# Mutating a nanobody against a RelE/ParE family toxin

The starting design is a 113-residue nanobody (VHH) that sits against the helices of its target, a bacterial RelE/ParE family toxin from a type II toxin-antitoxin system.

Target sequence: MSYTIVYYSEAVQEEIRALPATLLARYFCLTDRMEEYGANLGYPHTEAFGDGLFELRLKGVEGIARVFYCTLVGKRIVMLHGFVKKSPKTPPKERRIAEARMKEIKNANSR

Starting nanobody: DVQLQASGGGSVQAGGSLRLSCVASQNVFSGVAAGWYRQVPGSQRERVALIVKDSPFYAGSVEGRFTISRDNAKNSIYLQMNNLKPEDSAVYYCRAYYDNPYWGQGTQVTVSS

Backbone model:
């Protein structure tokens, strides 16, 4: 019935846990909704980048953060990479990290 | 297997207070996030309070009236509910954020006018 949030690795979980408290609280608020409604919460909370890659948008008093994630069969949502945003544009390196991890996960699951 | 047991609900008149408790079978409240939700039959669960890195966060409807707290020695979180209103009547569930979602069984709070 509900969706499951999983992490690419313990390191990714630690990255997300390192977010400032207000941003992390918003992360849990939105992932709770993802567990009920699925990966695509819609603008302004999530953004789809194509090929199954999504971005969770976090905004709070400490600044702005983003968490890249993808979907897998069996109602699984895989958190791939989180970072605090220092500029209006997401650095291409951050997206490249997430894309590589998504490809690895999908190849391992044959989907 | 992690089990969360919520308790402390009951019936009170408007303006009254209750203190909810949630005890975990493992140390899942230390160093992570935990919270309280509530649900009225036929409605979605509503987040009431969340504690993240010792910082509390509240729904606007309960801010100033409810206080979430944590006791790591007892593997427990609490919700102190003051100045209760009929609109606060619901089943209250505790939650731990860990590798998987963990929910308590719920405890009924009924506030009469």
């Amino acid at each position: 019935m509900s969706y499951t949030i999983v992490y690419y690795s313990e390191a990714v979980q630690e990255e997300i846990r390192a977010l400032p408290a207000t941003l992390l609280a918003r992360y849990f608020c939105l992932t709770d909704r993802m567990e009920e409604y699925g990966a695509n919460l819609g603008y302004p909370h999530t953004e789809a980048f194509g090929d199954g890659l999504f971005e969770l948008r976090l905004k709070g008093v400490e600044g702005i953060a983003r968490v890249f994630y993808c979907t897998l069969v069996g109602k699984r949502i895989v958190m791939l990479h989180g970072f605090v945003k220092k500029s209006p544009k997401t650095p291409p390196k951050e997206r490249r990290i997430a894309e590589a991890r998504m490809k690895e996960i999908k190849n391992a699951n044959s989907r | 297997d992690v089990q969360l047991q919520a308790s402390g609900g009951g019936s009170v008149q408007a303006g009254g207070s209750l203190r909810l408790s949630c005890v975990a079978s493992q140390n899942v409240f230390s160093g992570v996030a935990a919270g309280w939700y509530r649900q009225v039959p036929g409605s979605q669960r509503e987040r009431v309070a969340l504690i993240v890195k010792d910082s509390p966060f509240y729904a606007g409807s309960v801010e100033g009236r409810f206080t979430i707290s944590r006791d790591n020695a007892k593997n427990s979180i609490y919700l102190q509910m003051n100045n209760l209103k009929p609109e606060d009547s619901a089943v209250y569930y505790c939650r731990a954020y860990y590798d998987n979602p963990y929910w308590g069984q719920g405890t009924q709070v009924t506030v009469s006018s």

Numbering runs sequentially along each chain, without an antibody scheme. Every structure, gain, loss and neutral effect here is a computational estimate, not a measurement.

The nanobody's CDR1 meets target R17 and F28, while CDR2 covers the target patch around A21, L24 and A25. In CDR3, R95 forms salt bridges with target D32 and E35, and Y97 lies against target F28. Framework Y37 and Q44 add hydrogen bonds. All mutations are in the nanobody, and each design builds on the running best.

## V32Q/K53L/F57Q/D99Y

V32 rests on target R17, K53 hydrogen-bonds to the backbone of target R17 and L19, and F57 covers target A21, T22 and A25. D99 has no steady partner. The predicted outcome is a strongly destabilized complex. No reliable pose emerges. Losing nonpolar surface and backbone bonds together may be responsible, but the mutations cannot be separated.

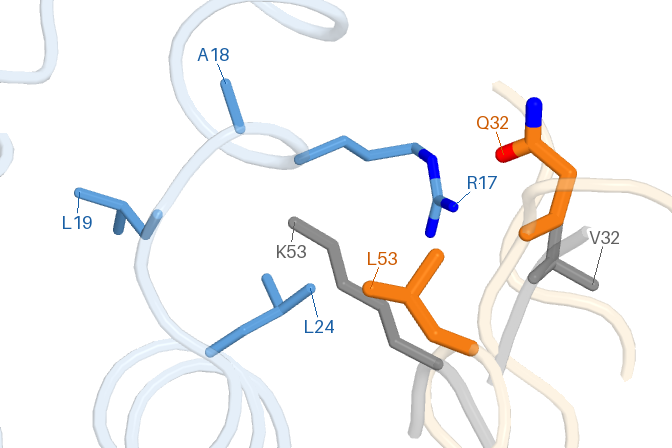
K53L and V32Q near target R17, L19 and L24, with old side chains gray, new ones orange and target residues blue. Each close-up shows one of several predicted models, with close polar atoms joined by dashes; the text goes by what most predictions agree on, which may be fewer bonds.

## Y97I/D99L

Y97 contacts target F28 and D32, hydrogen-bonding to the latter, while D99 is unengaged. This variant shows a predicted loss in affinity. I97 keeps only the F28 contact, L99 grazes target R17, and framework R47 gains a salt bridge to target D32. Either mutation could carry the cost.

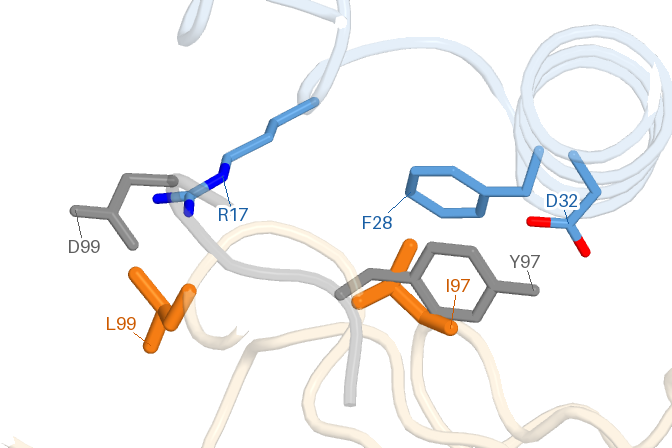
Y97I and D99L with target R17, F28 and D32.

## V52Y/D99Y

V52 in CDR2 sits against target L24 and A25, and D99 lacks a partner. In silico, the pair should lower affinity sharply. The model cannot place the nanobody with confidence. Tyrosine may be too large for the space at 52, although Y99 could also contribute.

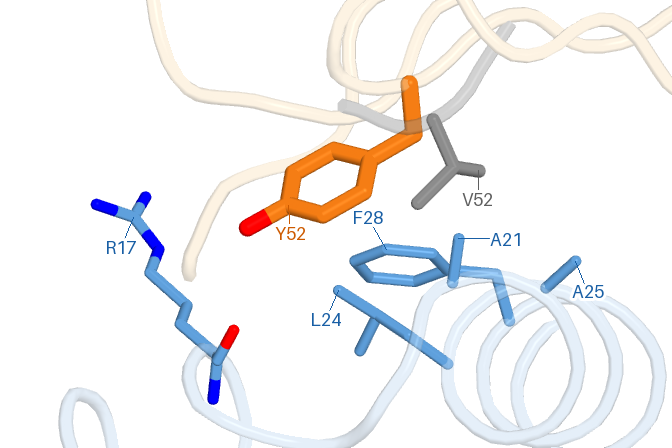
V52Y, laid onto the earlier pose, with target R17, L24, A25 and F28.

## V32D/K53F

V32 touches target R17, and K53 bonds to the target backbone while leaning on target L24. The variant is predicted to perform far worse than the running best. The new aspartate forms a salt bridge with target R17, and F53 meets target A21 and L24. Phenylalanine cannot replace lysine's hydrogen bonds, and charge at 32 may be costly to shield from water.

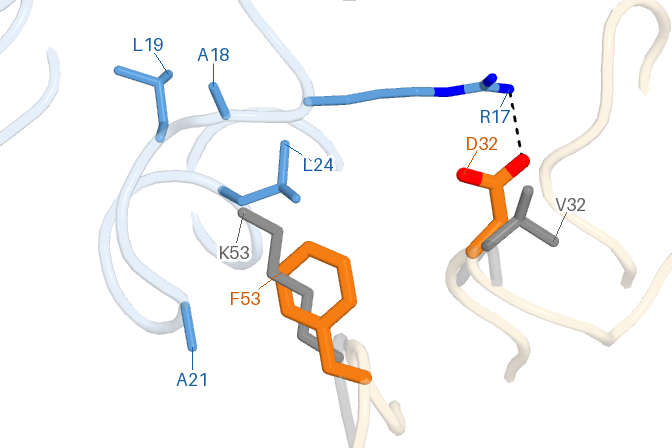
K53F and V32D with target R17, L19, A21 and L24.

## S55N/F57W

S55 brushes target A21, beside the patch that F57 covers. The pair is predicted to destabilize the complex. N55 settles against target A21, and R47 pairs with target D32. W57 keeps target T22 and A25 but leaves A21, so the larger ring may fit this surface less well.

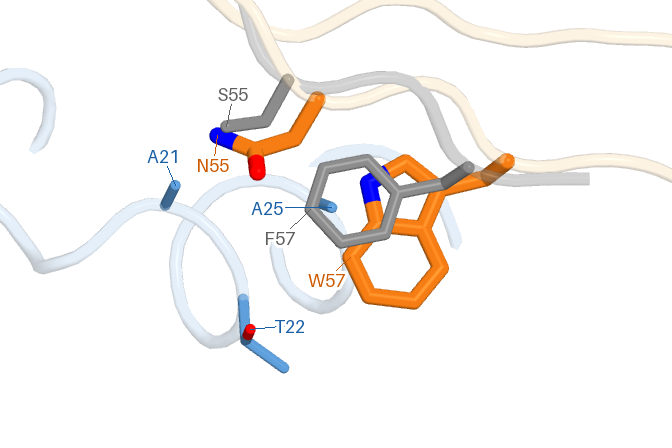
F57W and S55N with target A21, T22 and A25.

## Y97K/P101N

Y97 spans target F28 and D32, while P101 only skims target E35. The computed result is a loss in affinity. K97 retains the F28 contact and forms a salt bridge with target D32, while N101 remains marginal. The new charge pair may add little where R95 already serves that aspartate.

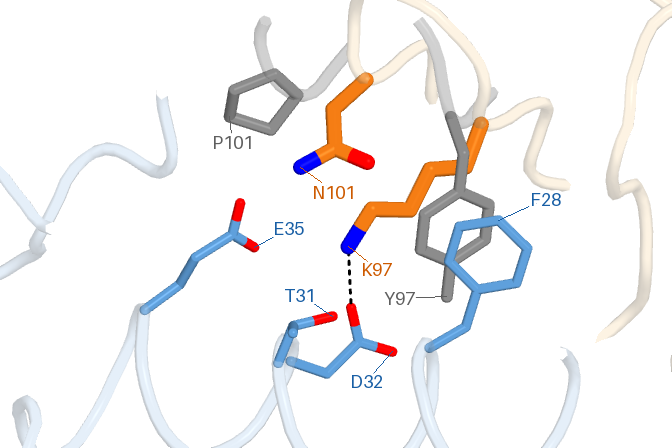
Y97K and P101N with target F28, D32 and E35.

## S55N/R95K/Y98P/D99S

R95 pairs with target D32 and E35. S55 and Y98 lightly touch target A21 and Q13 respectively, and D99 is free. In silico, these mutations should leave affinity about the same. K95 preserves the salt bridges, suggesting that positive charge is what matters here. N55 rests on target A21, while P98 and S99 stay peripheral. The starting design remains the running best.

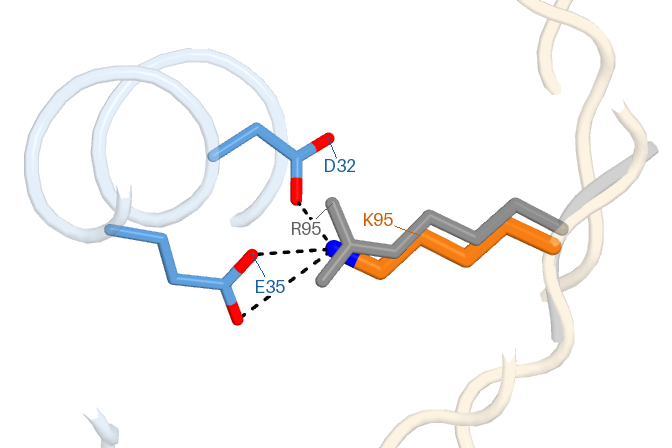
R95K with target D32 and E35.

## Y97I/P101S

Y97 again starts against target F28 and D32, with P101 at the edge of target E35. The variant is predicted to outperform the running best, and both mutations carry forward. I97 touches target F28, S101 has no steady partner, and R95 loses its bridge to target E35. These contacts do not explain the gain. Removing proline may relax CDR3, but neither mutation is tested alone.

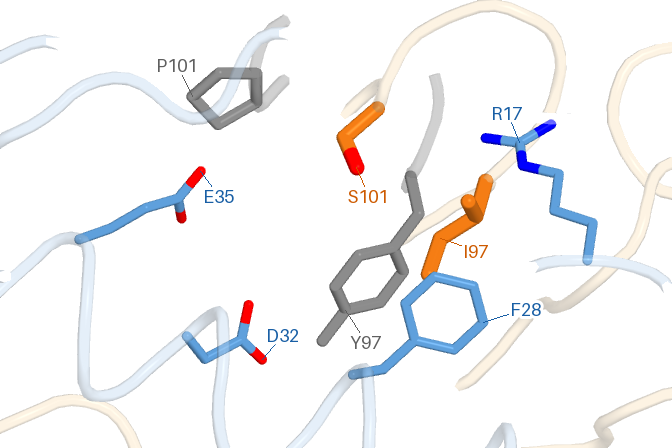
Y97I and P101S with target R17, F28, D32 and E35.

## D99L/N100V

In the new running best, D99 grazes target Q13 and R17, and N100 makes no lasting contact. The modelled outcome is a much less stable complex. Neither replacement gains a partner, and K53 loses a hydrogen bond to the backbone of target A18. The greasy side chains are probably left exposed.

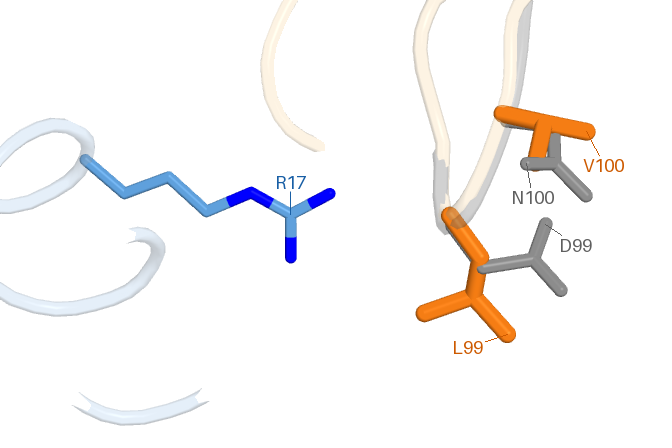
D99L and N100V near target R17.

## D99L

Here D99, at the fringe of target Q13 and R17, changes alone. The variant shows a large predicted loss in affinity. L99 stays at that fringe, while V32 gains target L24 and L50 loses target F28. D99L is therefore costly by itself in this background, perhaps because leucine gives up a charge near target R17 without becoming buried.

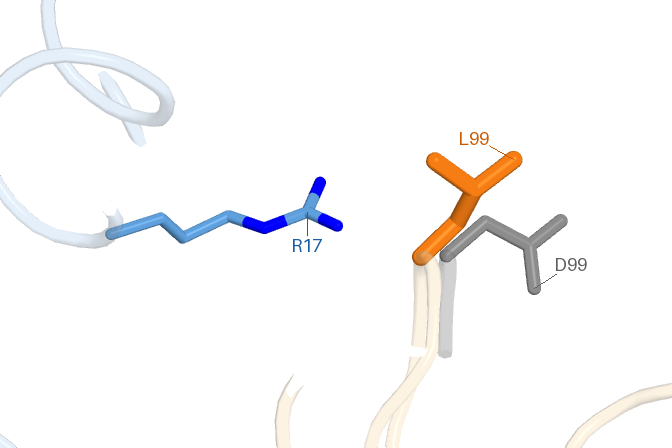
D99L near target R17.

## S55K

S55 makes only glancing contact with target A21. In silico, lysine here should not appreciably alter affinity. K55 lies more fully against that alanine, but this edge contact seems to be worth little. The running best stays as it is.

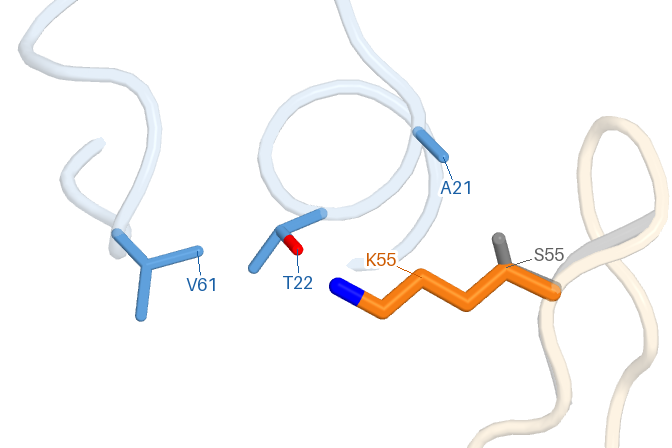
S55K with target A21, T22 and V61.

## V32L/S55K/P56I/D99L

V32 now contacts target R17 and F28. S55 skims target A21, P56 has no steady partner, and D99 grazes target Q13 and R17. The variant is predicted to perform better than the running best, and all four mutations carry forward.

The pose shifts. L32 reaches target Y7, Q13 and I16 as well as R17 and F28. L99 lies against target S9, E10 and Q13, and its backbone hydrogen-bonds to Q13 and to the backbone of target Y7, a strand residue. K55 rests on target A21 and I56 stays free, while K53 and Y98 lose hydrogen bonds to target A18 and R17 respectively.

The shift plausibly gives L99 a surface it previously lacked. L32 may drive it, but no design isolates that mutation. A residue's value can depend on the surrounding pose.

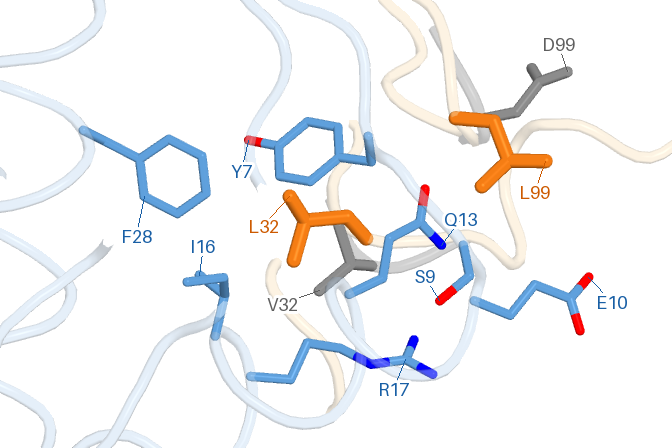
V32L and D99L, with the old binder laid onto the new pose, near target Y7, E10, Q13, I16, R17 and F28.

## S30N/L32S/L50G/R95Y

S30 brushes target R17, L32 fills the site between target Y7 and F28, and L50 also touches F28. R95 again bridges target D32 and E35. The computed outcome is severe destabilization. No dependable pose is found, probably because nonpolar bulk and a charged anchor disappear together.

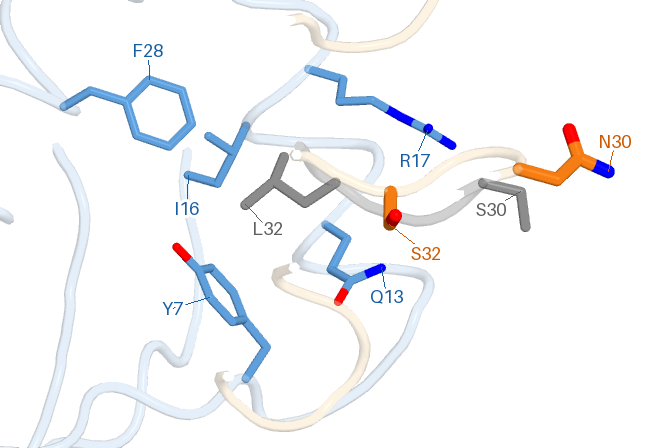
L32S and S30N, laid onto the earlier pose, with target Y7, Q13, I16, R17 and F28.

## N100V

Since the shift, N100 lies against target V6. This variant shows a predicted gain in affinity and becomes the running best. V100 keeps that contact, the backbone of S30 gains a hydrogen bond to target R17, and framework Y37 closes against target D32. Valine is nonpolar and favors extended backbones, so it probably suits this strand. In the earlier D99L/N100V design it had no such neighbor.

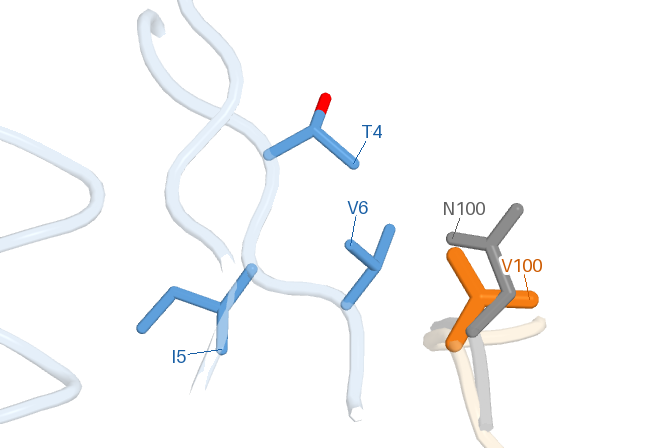
N100V with target T4, I5 and V6.

## A33L/Y98K

A33 sits against target F28, while Y98 lies along target E10 and hydrogen-bonds to it. In silico, the pair should lower affinity substantially. L33 still touches target F28, but K98 leaves target E10 despite their opposite charges, and its backbone bonds to target Q13. Framework Y37 and R47 lose hydrogen bonds to target D32 and F28 respectively. Crowding at 33 or loss of the ring at 98 could be responsible.

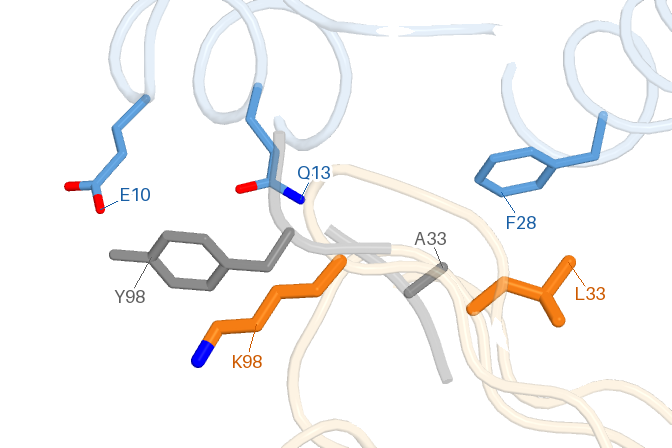
Y98K and A33L with target E10, Q13 and F28.

## G31Y/V52Q/R95H/L99M

The backbone of G31 bonds to target R17, and V52 touches target R17, L24 and F28. R95 holds the acidic pair, and L99 runs along target Y7 to Q13. The variant is predicted to fall far below the running best. Its placement is uncertain. A polar residue at 52 and a mostly neutral histidine at 95 are plausible causes, though neither is isolated.

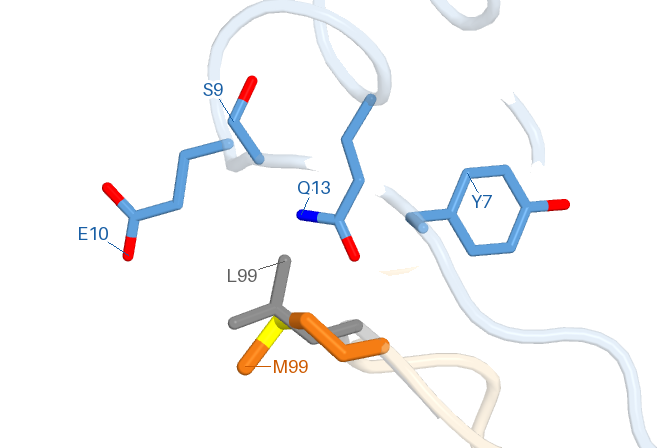
L99M, laid onto the earlier pose, with target Y7, S9, E10 and Q13.

## L32K/R95A

L32 nestles among target Y7, Q13, I16, R17 and F28, while R95 pairs with target D32 and E35. The pair is predicted to destabilize the complex greatly. No trustworthy pose results. Lysine would bring positive charge into a largely nonpolar site beside an arginine, and alanine cannot form salt bridges.

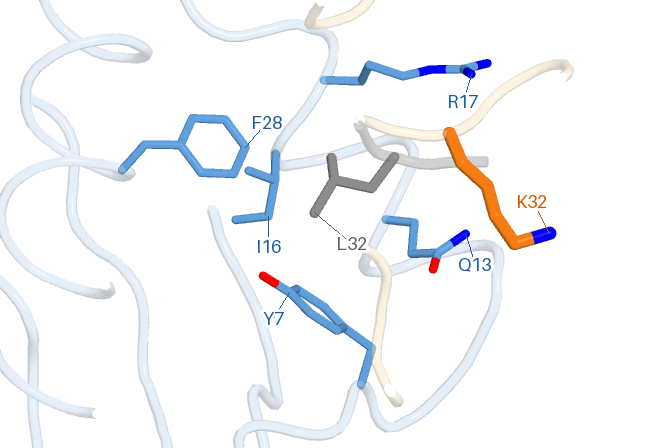
L32K, laid onto the earlier pose, with target Y7, Q13, I16, R17 and F28.

## L32V/L99T/V100N/S101P

L32 occupies its broad site, L99 and V100 engage target Y7 and V6, and S101 skims target I5 and E35. The computed result is a large loss in affinity. The pose shifts again: V32 reaches only target R17 and F28, and N100 and P101 lack partners. The backbone of T99 bonds to target Q13 and R17 but not Y7. Three mutations restore starting residues, and together the four appear to undo the strand engagement.

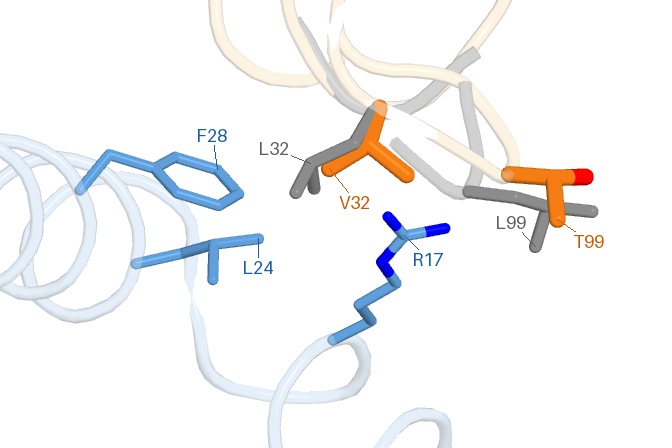
L32V and L99T, with the old binder laid onto the new pose, near target R17, L24 and F28.

## The final design

The best design overall carries V32L/S55K/P56I/Y97I/D99L/N100V/P101S. It is predicted to bind far better than the start, with a confidently modelled interface.

Final nanobody: DVQLQASGGGSVQAGGSLRLSCVASQNVFSGLAAGWYRQVPGSQRERVALIVKDKIFYAGSVEGRFTISRDNAKNSIYLQMNNLKPEDSAVYYCRAIYLVSYWGQGTQVTVSS

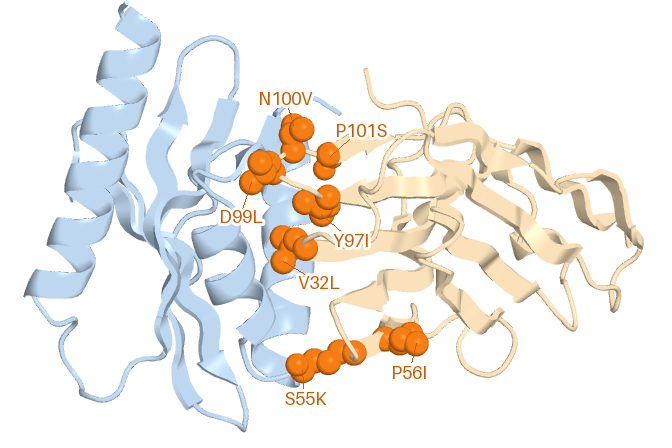
The final complex, with the target pale blue, the nanobody pale orange and the mutated side chains as orange spheres.

## What this target wants from a binder

The predictions favor a nanobody that covers the toxin's helices and also reaches its strand at V6 and Y7. Leucine at nanobody position 32 fills the space between target Y7, I16 and F28. Small or moderate nonpolar residues at 33, 50 and 52 surround target F28, and phenylalanine at 57 covers target A21, L24 and A25.

In CDR3, the favored arrangement has isoleucine at 97 against target Y7, tyrosine at 98 on target E10, leucine at 99 and valine at 100. The last two appear useful only once the loop reaches the strand. A positive side chain at 95 suits target D32 and E35, supported by framework Y37 and R47. Target R17 is held by the CDR1 backbone at 30 and 31, with K53 alongside. Position 55 is tolerant.

The predictions disfavor designs with polar or charged residues at 32, extra bulk at 33, 52 or 57, nonpolar replacements for K53, or no charge at 95, although all of this evidence comes from combined mutations. A new salt bridge is no guarantee of improvement, and a hydrophobic side chain seems to help only where the pose gives it a surface to cover.